Target, a luciferase domain-containing protein from the Terrabacteria group (possibly a single domain of it): MPPLEDAWKARRKARRRARMNRELLESLEGEVLGWPGVVGERGDGITVYRYGRRQIGHVHHDGVADLPFPREVHERLVSEGRAEPHRGGFRGVVSYRLRSPEDVPGAVALFRMGYERARAAAERRAAGQG

Starting antibody Fv: VH: QVQLQESGPGLVKPSETLSLTCTVSGFPVSIGNWHWVRQAPGKGLEWLGVIASTGKTHYNTPFTSRLTISVDTSKNQFSLKLSSVTAADTAVYYCARLGGFVIDHWGQGTLVTVSS VL: EIVLTQSPDFQSVTPKEKVTITCRASQSVSFLLHWYQQKPDQSPKLLIKHASELESGIPSRFSGSGSGTDFTLTINSLEAEDAATYYCQQDFGLPYTFGQGTKLEIK

Folding the sequences together gives this model.
């Protein structure tokens, strides 16, 4: 059983980390929700962003974003170091961790990449209905 | 505050191996994505390759047989080796970091001259 | 390989004038186009990322616009310290490529 002093220090550190994560995720959300047609859905410990019925990606409240991409795109992003392999091992999903405010622009760019792909797919469907 | 500094010999003989080290300060090399770019005198910028935090590498096509990029976590450094050099490899070599989905930090550059 | 072509190659400009530099990509690079400034004997410095986002610490007289294949870097009210070579760069595809550069000099 750790000493009581160590338990108090651990709880304080956890609260600071959680507050930082919230601030980073709010900054990301501020950008992503500004894109036409994007909606956010809050869950327990997670927020999912969608364009139509397609998930652009989601953020965990521990500061990790997970985004679906085709395997070819996943492999390219990982090989360039622009995203990380999904921590659960799915090759159709990349991960991106927000550690500090300097990571927010990179997360926004990754979400923008997913958003532009979703819009292009919707545009193709509309053109094909003719 | 991320800082990068190239080091290594400024003169390399033809057919030998060009070897450079980039020392990283203010950021763990183990979690970064590290690039090399070069610039021949009076010319533009040429991307050489990357080593990602996972250890995966990607080299620009002309260099795939001659280029090696590696990381030394104990020294917080990453390095470049370019084998079988010729005068065409004379350039200023820059190390750089990809952060925020863009190359955002550059070293000061080091001139390497390939000459007899 | 994605070719980036800048225009002009060289421009002699008067202080306080507006300067426009263009970058045309041989195929779409979406928003993944960045601008760097390089002064003599210095390393490149990031100015504009992702087509239009001003990098922290860069003066607001610099701006970027465009998407797809056509991009523009604008300097509103040029200052003497802006004399440099400017490069566009794409990371939409591998290998990453740079434009050939645009050199600005002060009249």
């Amino acid at each position: 059983m750790p000493p009581l002093e160590d338990a108090w220090k651990a709880r304080r550190k956890a609260r600071r980390r959680a507050r930082m994560n919230r601030e980073l995720l709010e900054s990301l959300e501020g950008e992503v929700l500004g894109w036409p047609g994007v909606v956010g859905e809050r869950g327990d410990g997670i927020t999912v962003y969608r364009y139509g019925r397609r998930q652009i990606g989601h953020v965990h409240h521990d500061g990790v974003a997970d985004l679906p991409f085709p395997r070819e795109v996943h492999e390219r992003l990982v090989s360039e170091g622009r995203a990380e392999p999904h921590r659960g091992g799915f090759r159709g999903v990349v991960s991106y961790r927000l550690r500090s405010p300097e990571d927010v622009p990179g997360a926004v760019a990754l979400f923008r990449m997913g958003y532009e792909r979703a819009r292009a797919a919707a545009e193709r469907r509309a053109a094909g209905q003719g | 505050q991320v800082q990068l500094q190239e080091s290594g010999p400024g003169l390399v003989k033809p057919s030998e191996t060009l070897s450079l080290t980039c020392t990283v300060s203010g950021f763990p090399v183990s979690i970064g994505n590290w690039h090399w770019v070069r610039q021949a005198p009076g010319k533009g910028l040429e991307w050489l390759g990357v080593i990602a935090s996972t250890g995966k590498t990607h080299y620009n096509t002309p260099f795939t047989s001659r280029l090696t990029i590696s990381v030394d976590t104990s020294k917080n450094q990453f390095s470049l080796k370019l084998s079988s050099v010729t005068a065409a490899d004379t350039a200023v070599y820059y190390c750089a970091r990809l952060g925020g989905f863009v190359i955002d930090h550059w070293g000061q550059g080091t001139l390497v001259t390939v000459s007899s | 390989e994605i070719v980036l072509t800048q225009s002009p190659d060289f421009q002699s400009v008067t202080p306080k004038e507006k300067v426009t530099i263009t970058c045309r990509a041989s195929q779409s690079v979406s928003f993944l186009l960045h601008w760097y400034q390089q002064k003599p004997d210095q390393s490149p410095k990031l100015l504009i990322k992702h087509a239009s986002e001003l990098e922290s610490g860069i003066p607001s007289r610099f701006s970027g616009s465009g998407s797809g294949t056509d991009f523009t870097l604008t300097i509103n009210s040029l200052e003497a310290e802006d004399a440099a070579t400017y490069y566009c760069q794409q990371d939409f595809g591998l290998p990453y490529t740079f434009g050939q550069g645009t050199k600005l000099e002060i009249k």

The site spans two helical stretches of the target, Arg76 to Glu80 and Glu102 to Glu116, with nearby loop residues including Gly81, Arg82 and Arg99. Binder residues carry H: or L: for the heavy or light chain, numbered sequentially along each; target residues have no prefix. At the start, H:Phe101 and L:Phe31 rest against the second stretch, L:Leu94 and L:Tyr96 meet the first, and L:Asp91 forms a salt bridge with Arg82. All structures and effects on binding described here are computed predictions, not laboratory measurements.

The first candidate, H:I31R, is predicted to boost binding greatly and becomes the current lead. Neither isoleucine nor arginine holds a steady target contact from this CDR-H1 position, although H:Phe101 gains packing on Met113. The local contacts do not explain so large a gain.

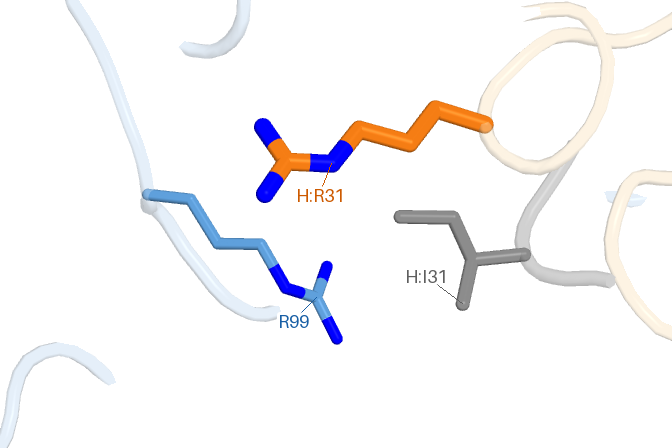
H:I31R beside Arg99, with the old side chain in gray, the new one in orange and the target in blue. In every panel, a dashed line is a polar contact in that particular model; the description keeps to bonds found in a majority of the models.

With L:F31R, predicted affinity decreases sharply. In the current lead, this CDR-L1 phenylalanine lies against Ala109, Arg112, Met113 and Glu116; with arginine, the antibody cannot be placed reliably. The patch probably suits a broad nonpolar ring, and Arg112 may repel an added positive charge.

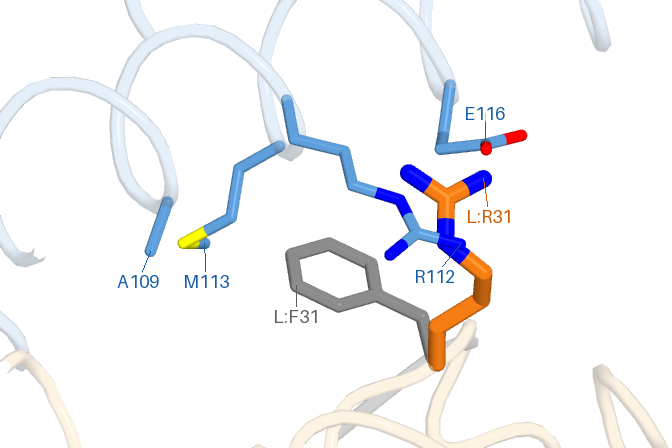
L:F31R laid onto the lead's pose, with Ala109, Arg112, Met113 and Glu116.

L:Y96W leaves predicted affinity about level and is not kept. The CDR-L3 tyrosine hydrogen-bonds to Glu80 and packs against it. Tryptophan, also an aromatic hydrogen-bond donor, does both and reaches Arg82 as well, to no evident advantage.

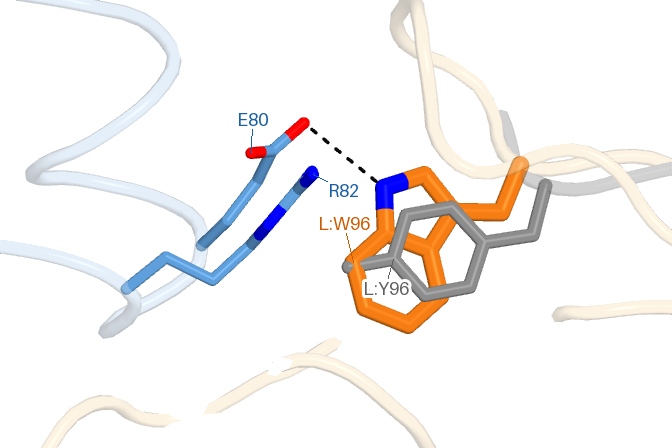
L:Y96W with Glu80 and Arg82.

H:N33R comes out far behind in the prediction. Asparagine in CDR-H1 sits against Gly81 and hydrogen-bonds to its backbone, whereas arginine leans on Arg82 instead. H:Arg31 gains a salt bridge to Asp103 and H:His58 engages Ser79, but these apparently cannot replace the close fit to Gly81.

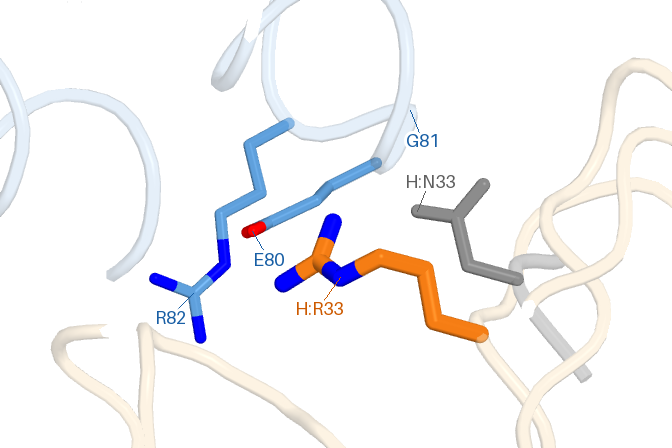
H:N33R with Glu80, Gly81 and Arg82.

L:L32E is expected to hurt binding badly. This CDR-L1 leucine touches Met113, and the glutamate candidate yields no trustworthy binding arrangement. A likely reason is the cost of drawing a carboxylate out of water and setting it beside a nonpolar side chain.

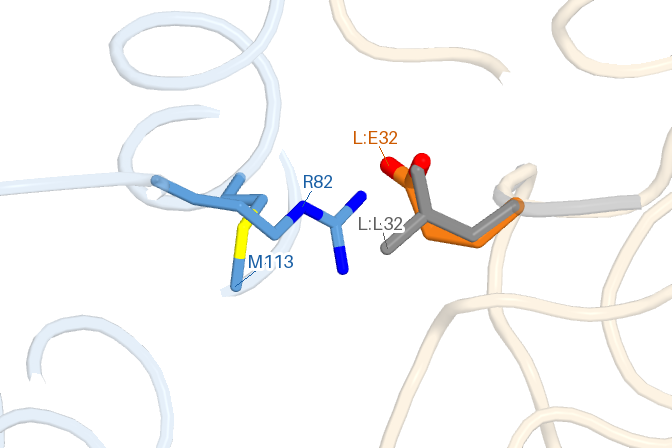
L:L32E superimposed on the lead's pose, with Arg82 and Met113.

For L:E53T, predicted binding is essentially unchanged, so the current lead stands. The CDR-L2 glutamate only grazes Arg112, and threonine makes no lasting contact. So marginal a meeting of opposite charges seems to contribute little in this lead.

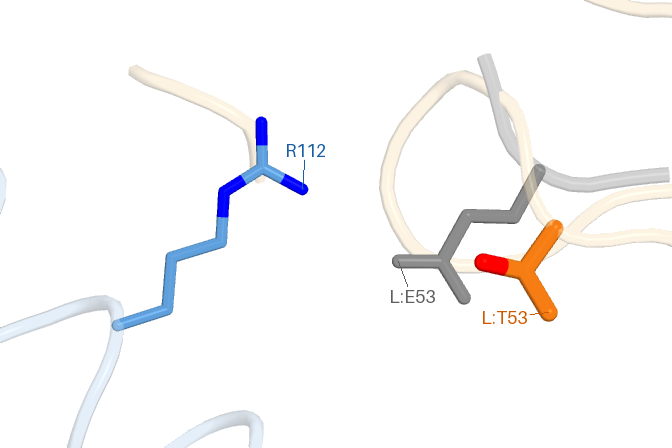
L:E53T near Arg112.

L:G93W roughly ties with the current lead in the prediction and is set aside. Where the CDR-L3 glycine hardly reaches Arg76, tryptophan packs against it; H:Ala52 also gains contact with Glu80, and H:His58 with Ser79. There is room for bulk here, but added contacts need not raise predicted affinity.

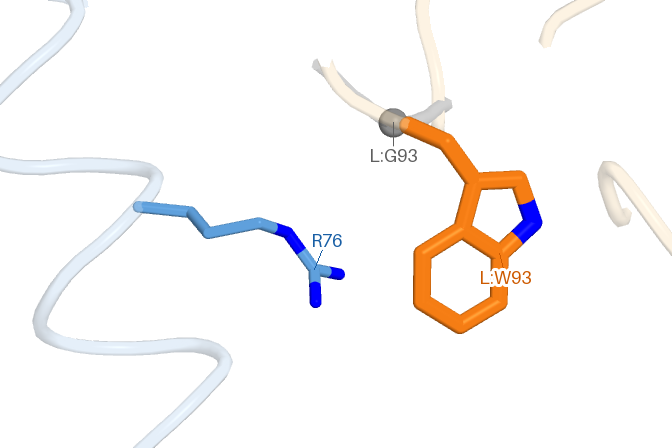
L:G93W beside Arg76.

Predicted affinity is lower with H:F101M. The CDR-H3 phenylalanine nestles among Arg82, Gly106, Ala109, Leu110 and Met113. Methionine keeps all but Met113, while H:Val50 picks up Glu80 and L:His50 picks up Ala109. A flexible hydrophobic chain can evidently occupy this spot, but probably fills it less well than a rigid ring.

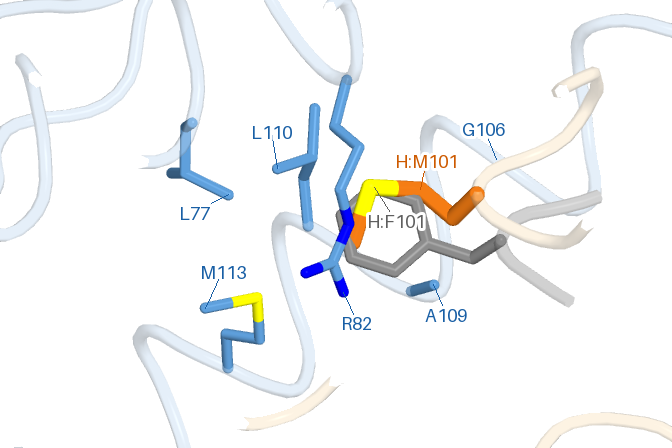
H:F101M among Leu77, Arg82, Gly106, Ala109, Leu110 and Met113.

L:L94H is predicted to diminish binding severely. Leucine in CDR-L3 rests on Arg76 and Glu80, and no dependable complex emerges with histidine. Charged residues have nonpolar stretches in their side chains, which leucine may cover better than a flat, polar imidazole can.

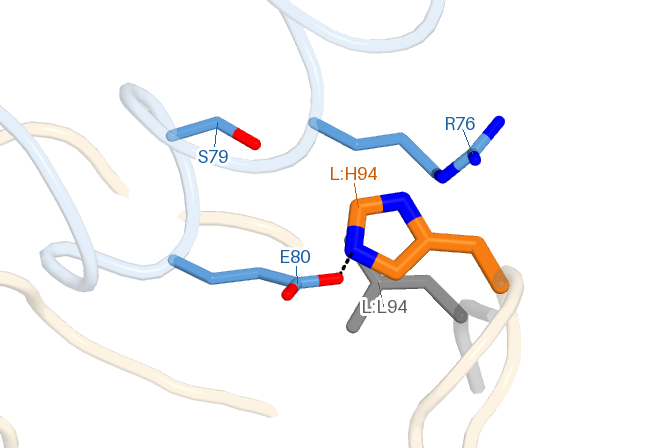
L:L94H with Arg76, Ser79 and Glu80.

With H:N33Q, predicted affinity is far lower. Glutamine retains the amide that asparagine offers to the Gly81 backbone, yet this candidate's placement is uncertain. Since both glutamine and arginine are longer than asparagine, the position appears to need a precise reach as well as a hydrogen-bonding group.

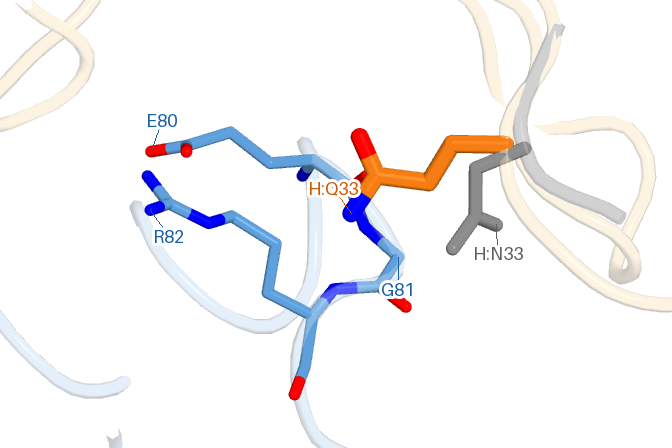
H:N33Q laid onto the lead's pose, with Glu80, Gly81 and Arg82.

The prediction puts H:G100H far behind the current lead. This CDR-H3 glycine just brushes Pro105 and Gly106, and histidine leaves the binding geometry unresolved. Glycine may matter because it lets the loop approach the helix closely or adopt a bend that other residues resist.

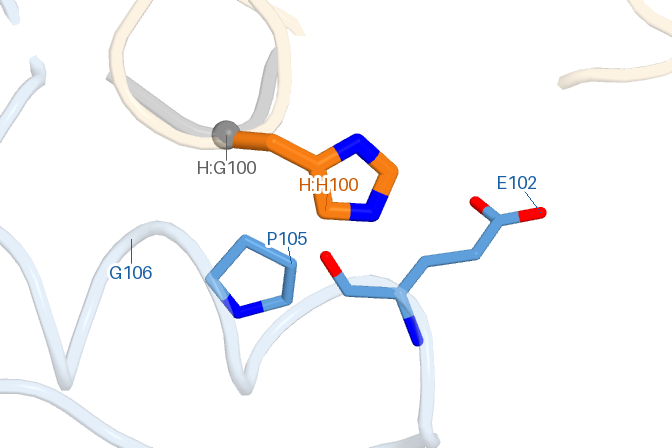
H:G100H overlaid on the lead's pose, with Glu102, Pro105 and Gly106.

L:H50I brings a large decrease in predicted affinity. The CDR-L2 histidine makes only glancing contact with Ala109 and Arg112, yet the isoleucine candidate has no reliable fit to the target. Those contacts do not account for the loss; the branched side chain might disturb neighbouring binder loops.

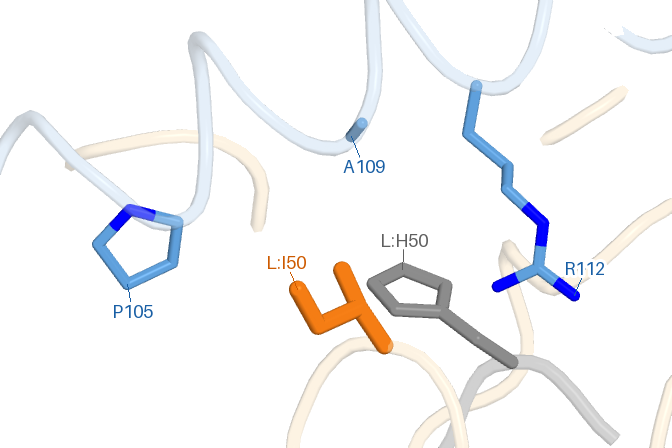
L:H50I with Pro105, Ala109 and Arg112.

H:A52G is expected to hurt binding greatly. The CDR-H2 alanine lightly touches Ser79, Glu80 and Gly81, and without its methyl group no convincing complex is modelled. Glycine may leave a gap, loosen the loop, or both.

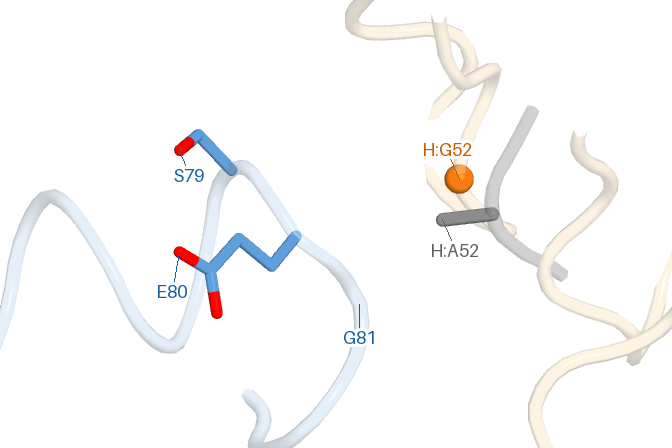
H:A52G with Ser79, Glu80 and Gly81.

Predicted affinity decreases steeply with H:G100F. Glycine's faint contact with Pro105 and Gly106 gives way to an uncertain arrangement, as it does with histidine. A polar ring and a nonpolar ring fare alike, which suggests that the constraint is space or backbone shape.

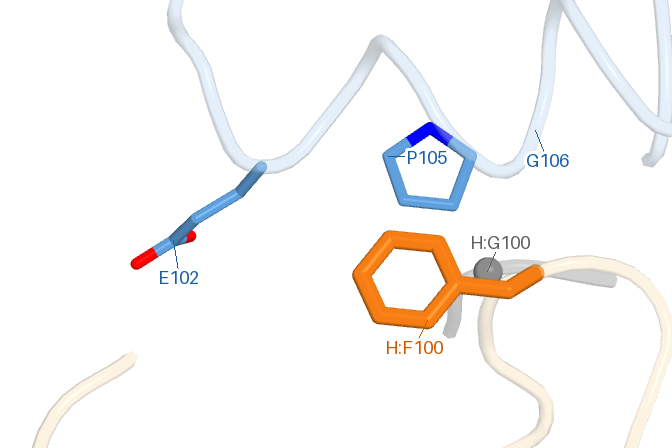
H:G100F with Glu102, Pro105 and Gly106.

With H:A52I, predicted affinity increases, and this candidate becomes the current lead, retaining H:I31R. Isoleucine packs against Glu80 and Gly81, which alanine scarcely reaches. Elsewhere, H:Arg31 meets Arg99 and forms a salt bridge with Asp103, H:His58 hydrogen-bonds to the Ser79 backbone, and L:Tyr96 loses its packing on Glu80. The progression from glycine through alanine to isoleucine suggests a space that rewards nonpolar filling.

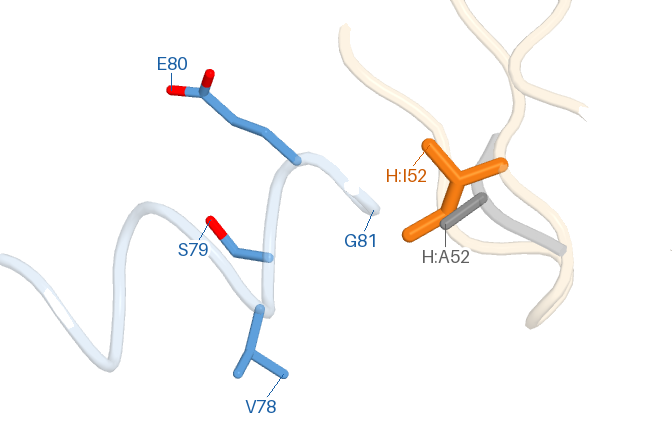
H:A52I with Val78, Ser79, Glu80 and Gly81.

H:F101K is predicted to diminish binding greatly. In the current lead, the ring lies against Leu77, Arg82, Ala109 and Leu110; with lysine, the complex cannot be modelled with confidence. Lysine would bring a positive charge into a largely nonpolar patch beside Arg82, which may be why it costs more than methionine does in the earlier lead.

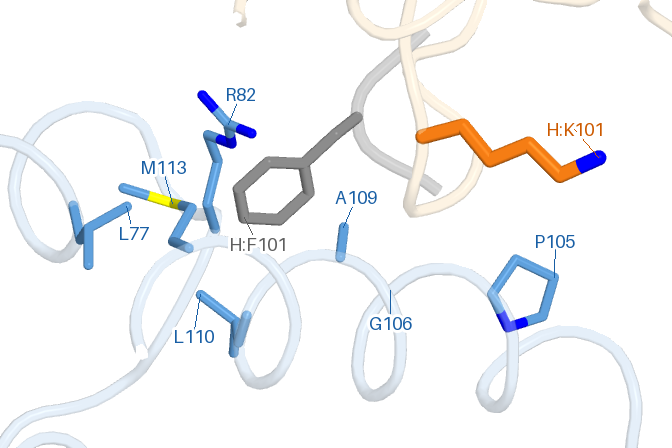
H:F101K among Leu77, Arg82, Pro105, Gly106, Ala109, Leu110 and Met113.

The best design overall carries H:I31R and H:A52I. It comes out far ahead of the start in the prediction, with moderate confidence in its modelled interface.

Final sequence: VH: QVQLQESGPGLVKPSETLSLTCTVSGFPVSRGNWHWVRQAPGKGLEWLGVIISTGKTHYNTPFTSRLTISVDTSKNQFSLKLSSVTAADTAVYYCARLGGFVIDHWGQGTLVTVSS VL: EIVLTQSPDFQSVTPKEKVTITCRASQSVSFLLHWYQQKPDQSPKLLIKHASELESGIPSRFSGSGSGTDFTLTINSLEAEDAATYYCQQDFGLPYTFGQGTKLEIK

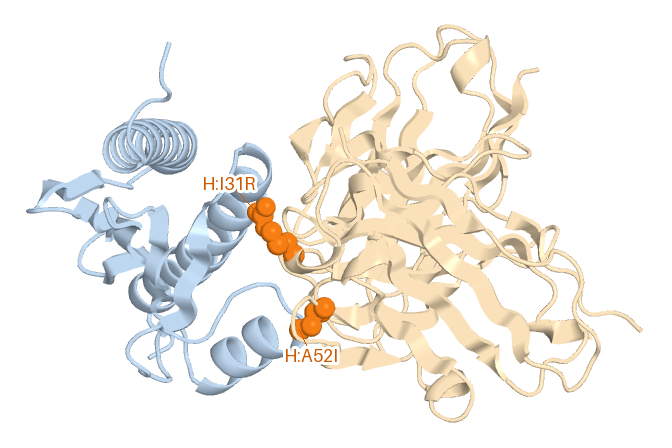
The whole final complex, with the target in pale blue, the binder in pale orange and the side chains of H:Arg31 and H:Ile52 as orange spheres.

Against this target, the predictions favor hydrophobic cover for the second helical stretch and its surroundings: an aromatic H:Phe101 against Leu77, Arg82, Ala109 and Leu110, another ring at L:Phe31 across Arg112, Met113 and Glu116, and nonpolar L:Leu32 next to it. Around Glu80 and Gly81, they favor the short amide of H:Asn33, aliphatic packing from H:Ile52 and L:Leu94, and an aromatic hydrogen-bond donor such as L:Tyr96. Arginine is preferred to isoleucine at H:31, where it pairs with Asp103 in the final model despite the like charge of Arg99 nearby. The salt bridge from L:Asp91 to Arg82 is present at both start and finish, though no candidate tests it.

The predictions argue against putting charged or polar groups at the hydrophobic positions, lengthening H:Asn33, removing the side chain at H:52, or replacing H:Gly100 with a ring. They also favor keeping L:His50 over isoleucine, however light its contacts. There appears to be more latitude at L:Gly93 and L:Glu53, although the latter forms a salt bridge with Arg112 in the final design and is not varied in that setting.